Minibinder design against a Rhodobacterales thiol-disulfide oxidoreductase

A cysteine, the first of a closely spaced pair, sits in a loop at an otherwise helical site on the target, a thiol-disulfide oxidoreductase from Rhodobacterales.

Target sequence: MTTRILFNEDCPICNAEICHYQKYAEANDIELYFDQLGKADLSVYGVNKDQAAKRLHVISDGKILHGLPAFRAIWTLMPRYKLLAIVTNIPVIREIATFTYDKILAPILYKSHLRRQAKKAKQT

Starting minibinder, 65 residues: SEREAFEAMVRFAEKMADKMDEDMAEELREYIREARETGNTLLLLSIFLFIYRYFYFAGNSDGNQ

Structure prediction before any mutation:
């Protein structure tokens, strides 16, 4: 069973969260593989660069997951975060969390990513 | 009252946005303004979940919550 995570290393908060999970997994001998958006073979995830920047992608048990389901796949494997996976999958809570991620969190992070890219282009 | 609580939460969200990276703060402030204008409780809750996650991982890089 292999779990792979595709994350946007250019997003400061995304990078901080995933690096936190990476450290936790290493300290607890949890086998997770982490792929950076800028370096990975995106065809393995079935996405292009822009799609990868919009949402977290995870391969778990041969299935490609994105968004909140991708986070739950990671959380389920980490005892510290397992309750979060359970709680965010309870029907009413699941719908609220899915709305929050899909309509608020992901768009804010993606638009912030675009602003950072535009600033870097001007600074060059 | 419920209205007073909602407005207090909006003010808190605005204060937290002022402490964020400006690229994120600018986007978040637009969502906060929309929540204030529409009274959309689900939108405001979603804003709070974003704020919590932001500072949770920012706080973890400092090694303290």
């Amino acid at each position: 069973m292999t779990t792979r995570i595709l994350f946007n290393e250019d997003c400061p908060i995304c990078n901080a969260e995933i690096c936190h999970y990476q450290k936790y997994a290493e300290a607890n001998d949890i086998e997770l593989y982490f792929d950076q958006l800028g370096k990975a073979d995106l065809s393995v995830y079935g996405v292009n660069k822009d799609q990868a920047a919009k949402r977290l992608h995870v391969i778990s048990d041969g299935k490609i997951l994105h968004g909140l389901p991708a986070f739950r796949a990671i959380w389920t494997l980490m005892p510290r975060y397992k309750l979060l996976a359970i709680v965010t999958n309870i029907p009413v809570i699941r719908e609220i969390a899915t709305f929050t991620y899909d309509k608020i969190l992901a768009p804010i992070l993606y638009k912030s990513h675009l602003r950072r890219q535009a600033k870097k282009a001007k600074q060059t | 009252s419920e209205r007073e609580a909602f407005e207090a939460m909006v003010r808190f969200a605005e204060k937290m946005a002022d402490k964020m990276d400006e690229d994120m703060a600018e986007e978040l402030r637009e969502y906060i303004r929309e929540a204030r204008e529409t009274g959309n409780t689900l939108l405001l809750l979603s804003i709070f979940l974003f704020i919590y996650r932001y500072f949770y991982f920012a706080g973890n890089s400092d090694g303290n919550q």

Every structure here is predicted, and every binding outcome is inferred from those models without measurement. The starting binder has no reliable placement on the target. Each variant mutates the working design, the best binder up to that point.

The first variant pairs Leu28Tyr in binder helix 2 with Arg53Gln in helix 3, where neither original residue has assignable contacts. The pair is predicted to diminish binding and is dropped. The binder remains unplaced, so contacts offer no explanation.

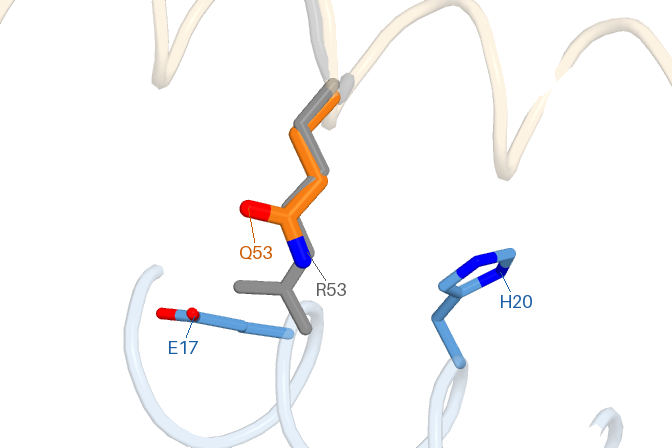
Arg53Gln near target Glu17 and His20, with the old binder overlaid on the new pose, the old side chain gray, the new one orange and target residues blue. Throughout, dashed lines are the polar contacts of just the one model drawn; the text goes by what most predictions agree on, which may be fewer bonds.

Glu30Lys in helix 2 and Leu43Ile in helix 3 also begin without known contacts. Together they are predicted to boost binding, and both are kept. The binder now settles with Ile43 grazing target Ile104 and Lys30 near the similarly charged target Arg115. Neither contact readily explains the gain, and neither mutation can be credited alone.

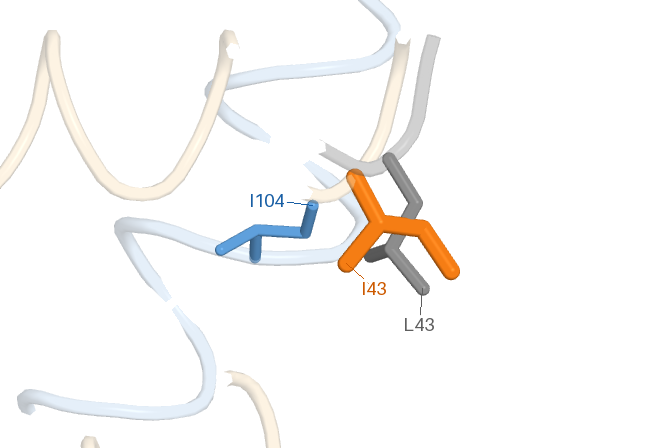
Leu43Ile beside target Ile104.

Met24Phe replaces a helix 2 methionine resting against target Ile13 and Leu109. It is predicted to boost binding and joins the working design. Phenylalanine keeps both partners and adds target Cys11, Pro12 and Ser112, suggesting that a broad, rigid ring fills this largely nonpolar patch better.

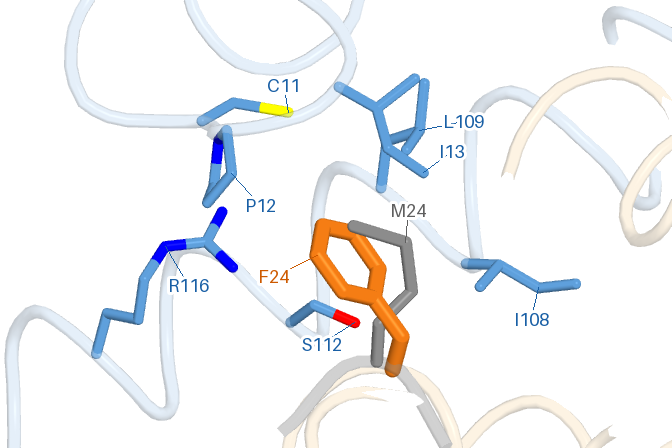
Met24Phe among target Cys11, Pro12, Ile13, Leu109 and Ser112.

Phe57Gln changes a helix 3 residue lying against target Ala16, Glu17 and His20, while Gln65His changes the binder's tail, which has no lasting contact. This variant is predicted to diminish binding sharply and is discarded. It has no dependable pose, plausibly because the aromatic packing is lost, though the mutations are not tested separately.

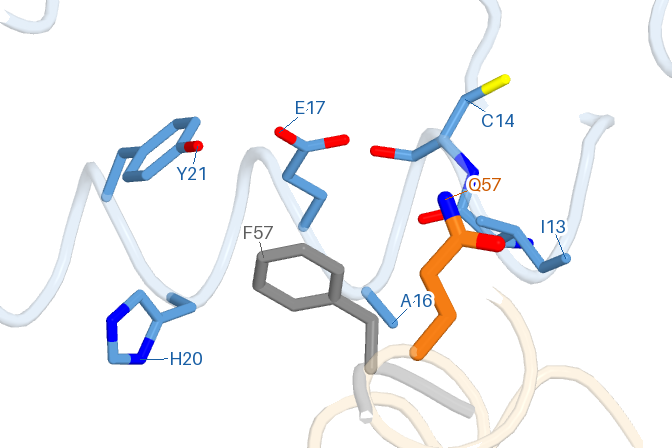
Phe57Gln overlaid on the earlier pose, near target Ala16, Glu17 and His20.

In helix 3, Arg53Leu replaces the arginine that forms a salt bridge with target Glu17. Predicted binding diminishes greatly, so arginine stays. The binder loses its defined placement, probably because a short, neutral side chain cannot pair with the carboxylate.

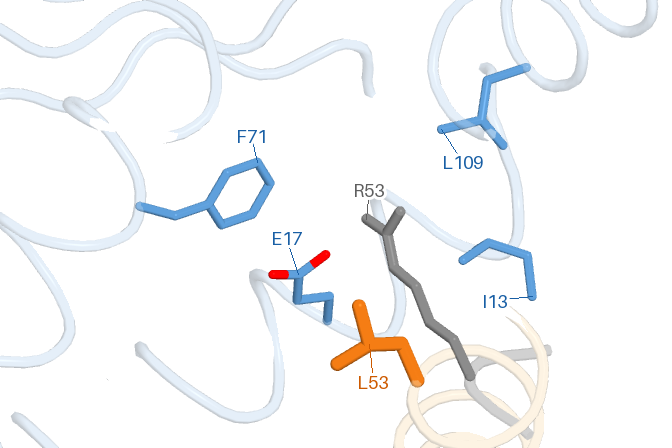
Arg53Leu with target Ile13, Glu17, Phe71 and Leu109.

Glu34Arg alters a helix 2 position with no stable partner, and Leu49Ile alters a helix 3 residue that brushes target Thr100 and Leu105. The combination is predicted to boost binding greatly, and both carry forward. Arg34 remains unengaged, while Ile49 sits more firmly against both target residues. Its branched shape may fit better, although a contribution from Arg34 cannot be excluded.

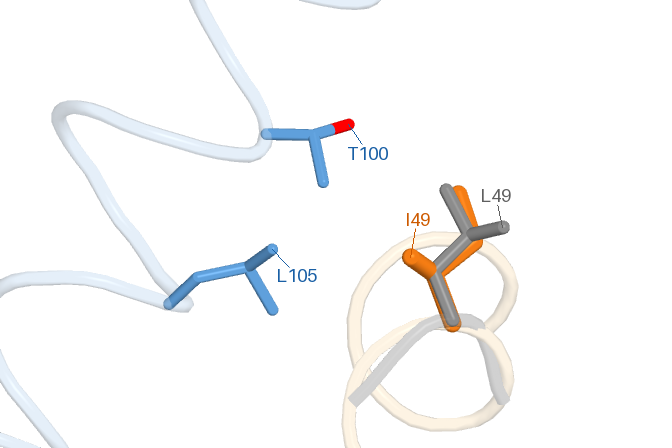
Leu49Ile beside target Thr100 and Leu105.

Ser46Leu replaces a helix 3 serine that hydrogen-bonds to target Thr100 and nestles against it and Ile104. The mutation is predicted to diminish binding severely and is set aside. No reliable pose remains. Leucine lacks the hydroxyl and is probably too bulky for this close approach.

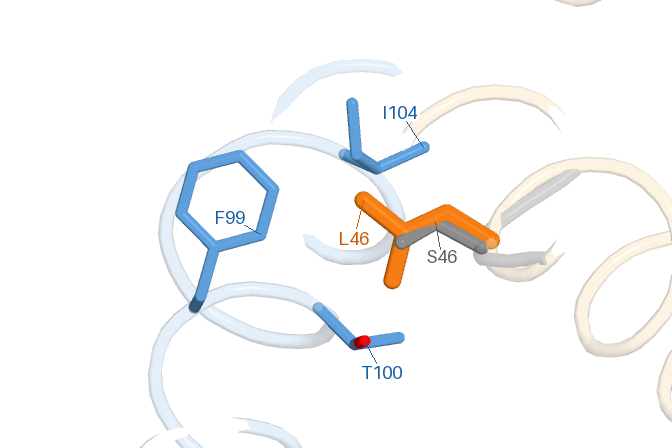
Ser46Leu overlaid on the earlier pose, near target Phe99, Thr100 and Ile104.

Tyr31Glu exchanges a helix 2 ring that contacts target Ile104 and Ile108 for an acid. This is predicted to boost binding, and the working design adopts it. Glu31 touches only Ile108, so packing does not explain the gain. Its negative charge might suit nearby target lysines, but no salt bridge appears.

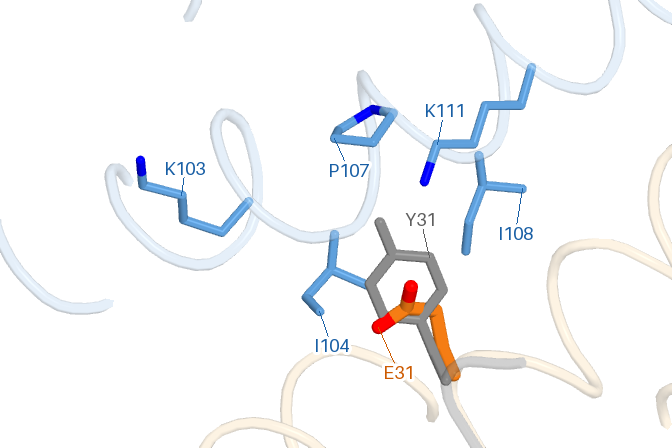
Tyr31Glu with target Lys103, Ile104, Ile108 and Lys111.

Arg53Leu comes up again in the updated working design, where the arginine still pairs with target Glu17. Once more it is predicted to diminish binding greatly and is rejected. The binder cannot be placed reliably, suggesting that the intervening gains do not replace the salt bridge.

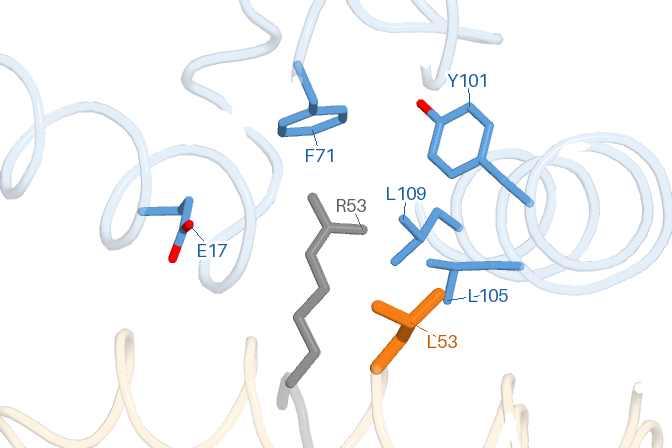
Arg53Leu with target Glu17, Phe71, Tyr101, Leu105 and Leu109.

The next variant combines Arg53Leu, at that same bridge, with Ala58Val, at a helix 3 residue lightly touching target Ile13. Expected binding is much diminished, and neither is kept. The pose is again uncertain. Arg53Leu could account for this alone, leaving valine's own effect unknown.

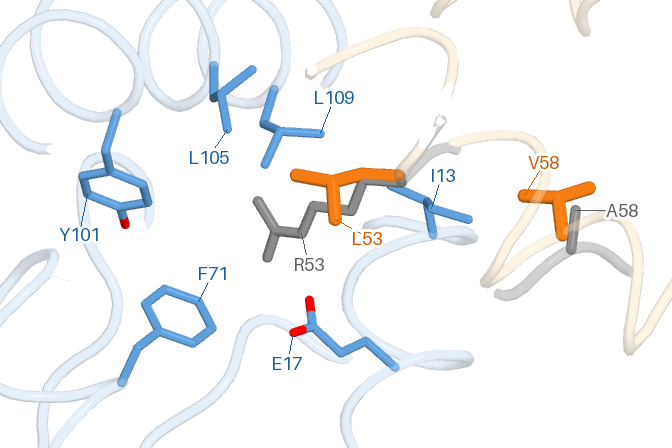
Arg53Leu and Ala58Val overlaid on the earlier pose, near target Ile13 and Glu17.

Ser46Thr and Arg53Pro together change the binder's polar links to target Thr100 and Glu17. They are predicted to diminish binding steeply and are dropped. Thr46 touches target Ile104 and Leu105 without the hydrogen bond, and Pro53 has no lasting partner. The binder shifts, gaining salt bridges from Asp21 to target Arg116 and from Glu22 to target Lys119, while its Phe24 leaves target Cys11 and Pro12. Losing both links is a likely cause, and proline may also distort helix 3.

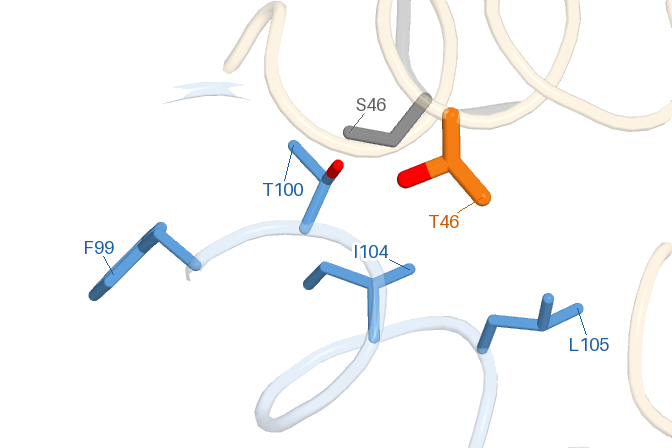
Ser46Thr with target Phe99, Thr100, Ile104 and Leu105.

Asp62Gln neutralizes a tail residue with no persistent target contact. Predicted binding is essentially unchanged, and aspartate stays. Glutamine finds no partner either, consistent with a position outside the interface.

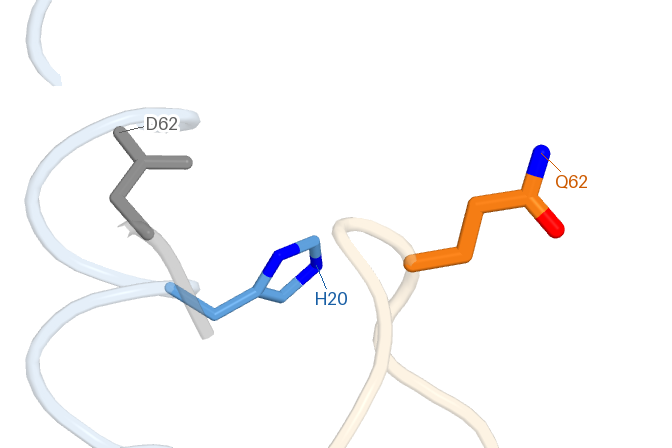
Asp62Gln and target His20, with the old binder overlaid on the new pose.

Leu28Val shortens a helix 2 side chain that just reaches target Ile108. It is predicted to diminish binding greatly, so leucine remains. Valine loses the contact and the binder moves. So light a contact hardly explains the loss, but leucine may brace the binder's own helices, and valine is less suited to a helix.

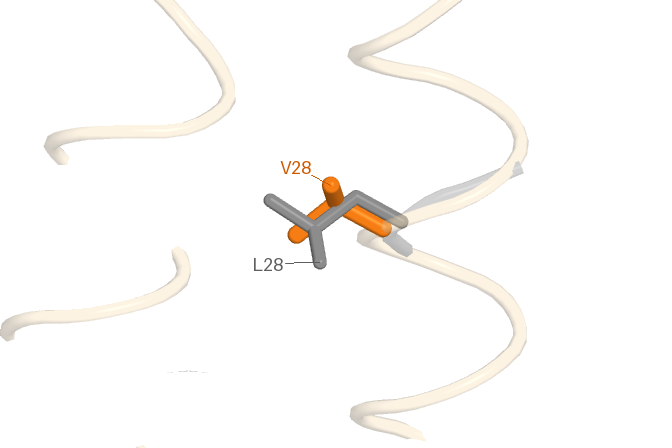
Leu28Val, with the old binder overlaid on the new pose and no target residue close enough to draw.

Glu37Arg reverses a helix 2 charge that has no steady target partner. Binding is predicted to stay about level, and the mutation is not adopted. Arg37 is also unengaged, which probably explains the result, although binder Glu31 picks up a contact with target Ile104.

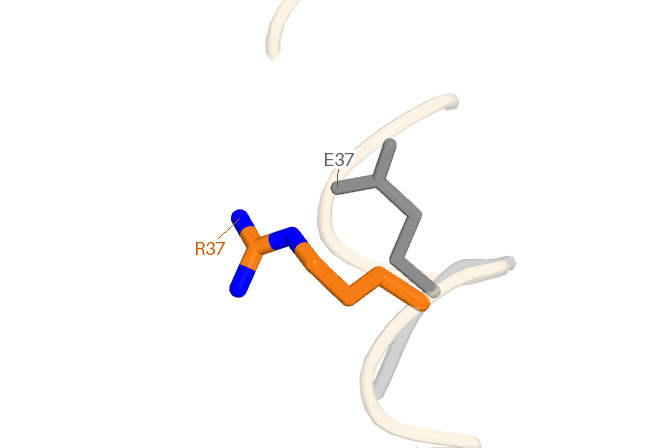
Glu37Arg, with no target residue close enough to draw.

Glu27Asp shortens a helix 2 residue that lies along target Ile108, Lys111 and Arg115 and forms a salt bridge with that arginine. Alongside it, Leu42Lys changes a helix 3 residue resting on target Phe99. The pair is predicted to diminish binding sharply and is discarded. Asp27 keeps the bridge but stops packing against Arg115, Lys42 still meets Phe99, and binder Asp23 moves its backbone hydrogen bond from target Ser112 to Arg115. Shorter reach, a charge at a nonpolar contact, or both could be responsible.

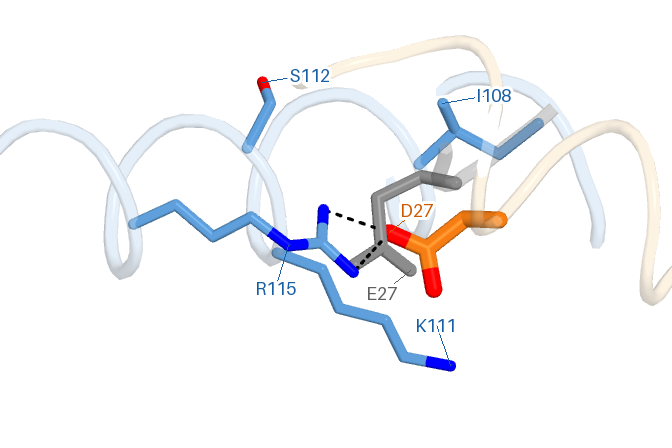
Glu27Asp with target Ile108, Lys111, Ser112 and Arg115.

Phe24Met restores the starting residue where the ring spans target Cys11, Pro12, Ile13, Leu109 and Ser112. The reversal is predicted to diminish binding, so phenylalanine stays. Methionine retains only Leu109, supporting the inference that the ring's wider coverage matters.

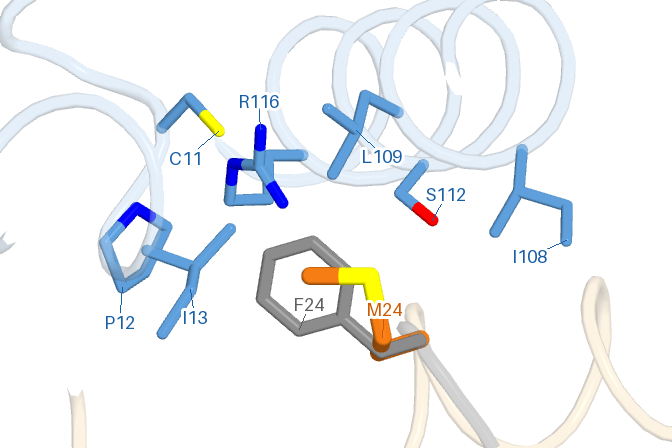
Phe24Met among target Cys11, Pro12, Ile13, Leu109 and Ser112.

The best design overall carries Met24Phe, Glu30Lys, Tyr31Glu, Glu34Arg, Leu43Ile and Leu49Ile. Its interface is modelled with confidence, and its predicted binding is far better than at the start.

Final sequence: SEREAFEAMVRFAEKMADKMDEDFAEELRKEIRRARETGNTLILLSIFIFIYRYFYFAGNSDGNQ

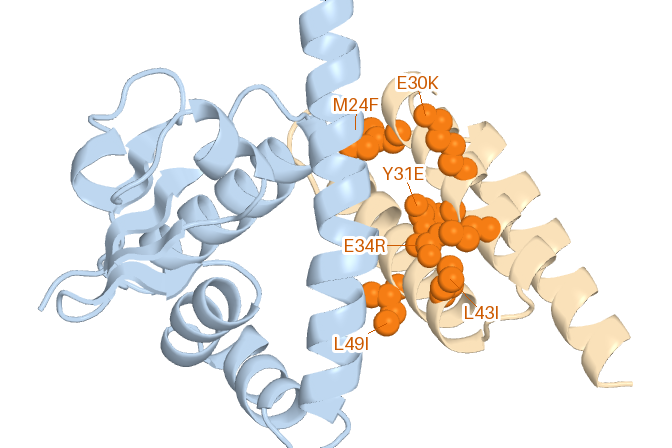
The whole final complex, with the target pale blue, the binder pale orange and side chains that differ from the start as orange spheres.

The predictions favor a binder that lays two helices across the target's nonpolar surface and secures them with polar links. On binder helix 2, they favor an aromatic Phe24 over the patch beside target Cys11, glutamate over tyrosine at position 31, and the acids Asp23 and Glu27 facing target Lys119 and Arg115, respectively. On helix 3, they favor a long, positive Arg53 for target Glu17 and a small, hydrogen-bonding Ser46 for target Thr100.

Hydrophobic side chains complete the modelled interface, with binder Leu42 on target Phe99, Ile49 on target Thr100 and Phe57 beside target His20, though each is tested only alongside another mutation. Binder Phe50 and Tyr54 add aromatic packing but, like Asp23, are never varied. The predictions tolerate the changes tried at binder positions 37 and 62, but argue against removing the charge at 53, adding bulk at 46, shortening Leu28 or giving up the ring at 24, and probably the one at 57.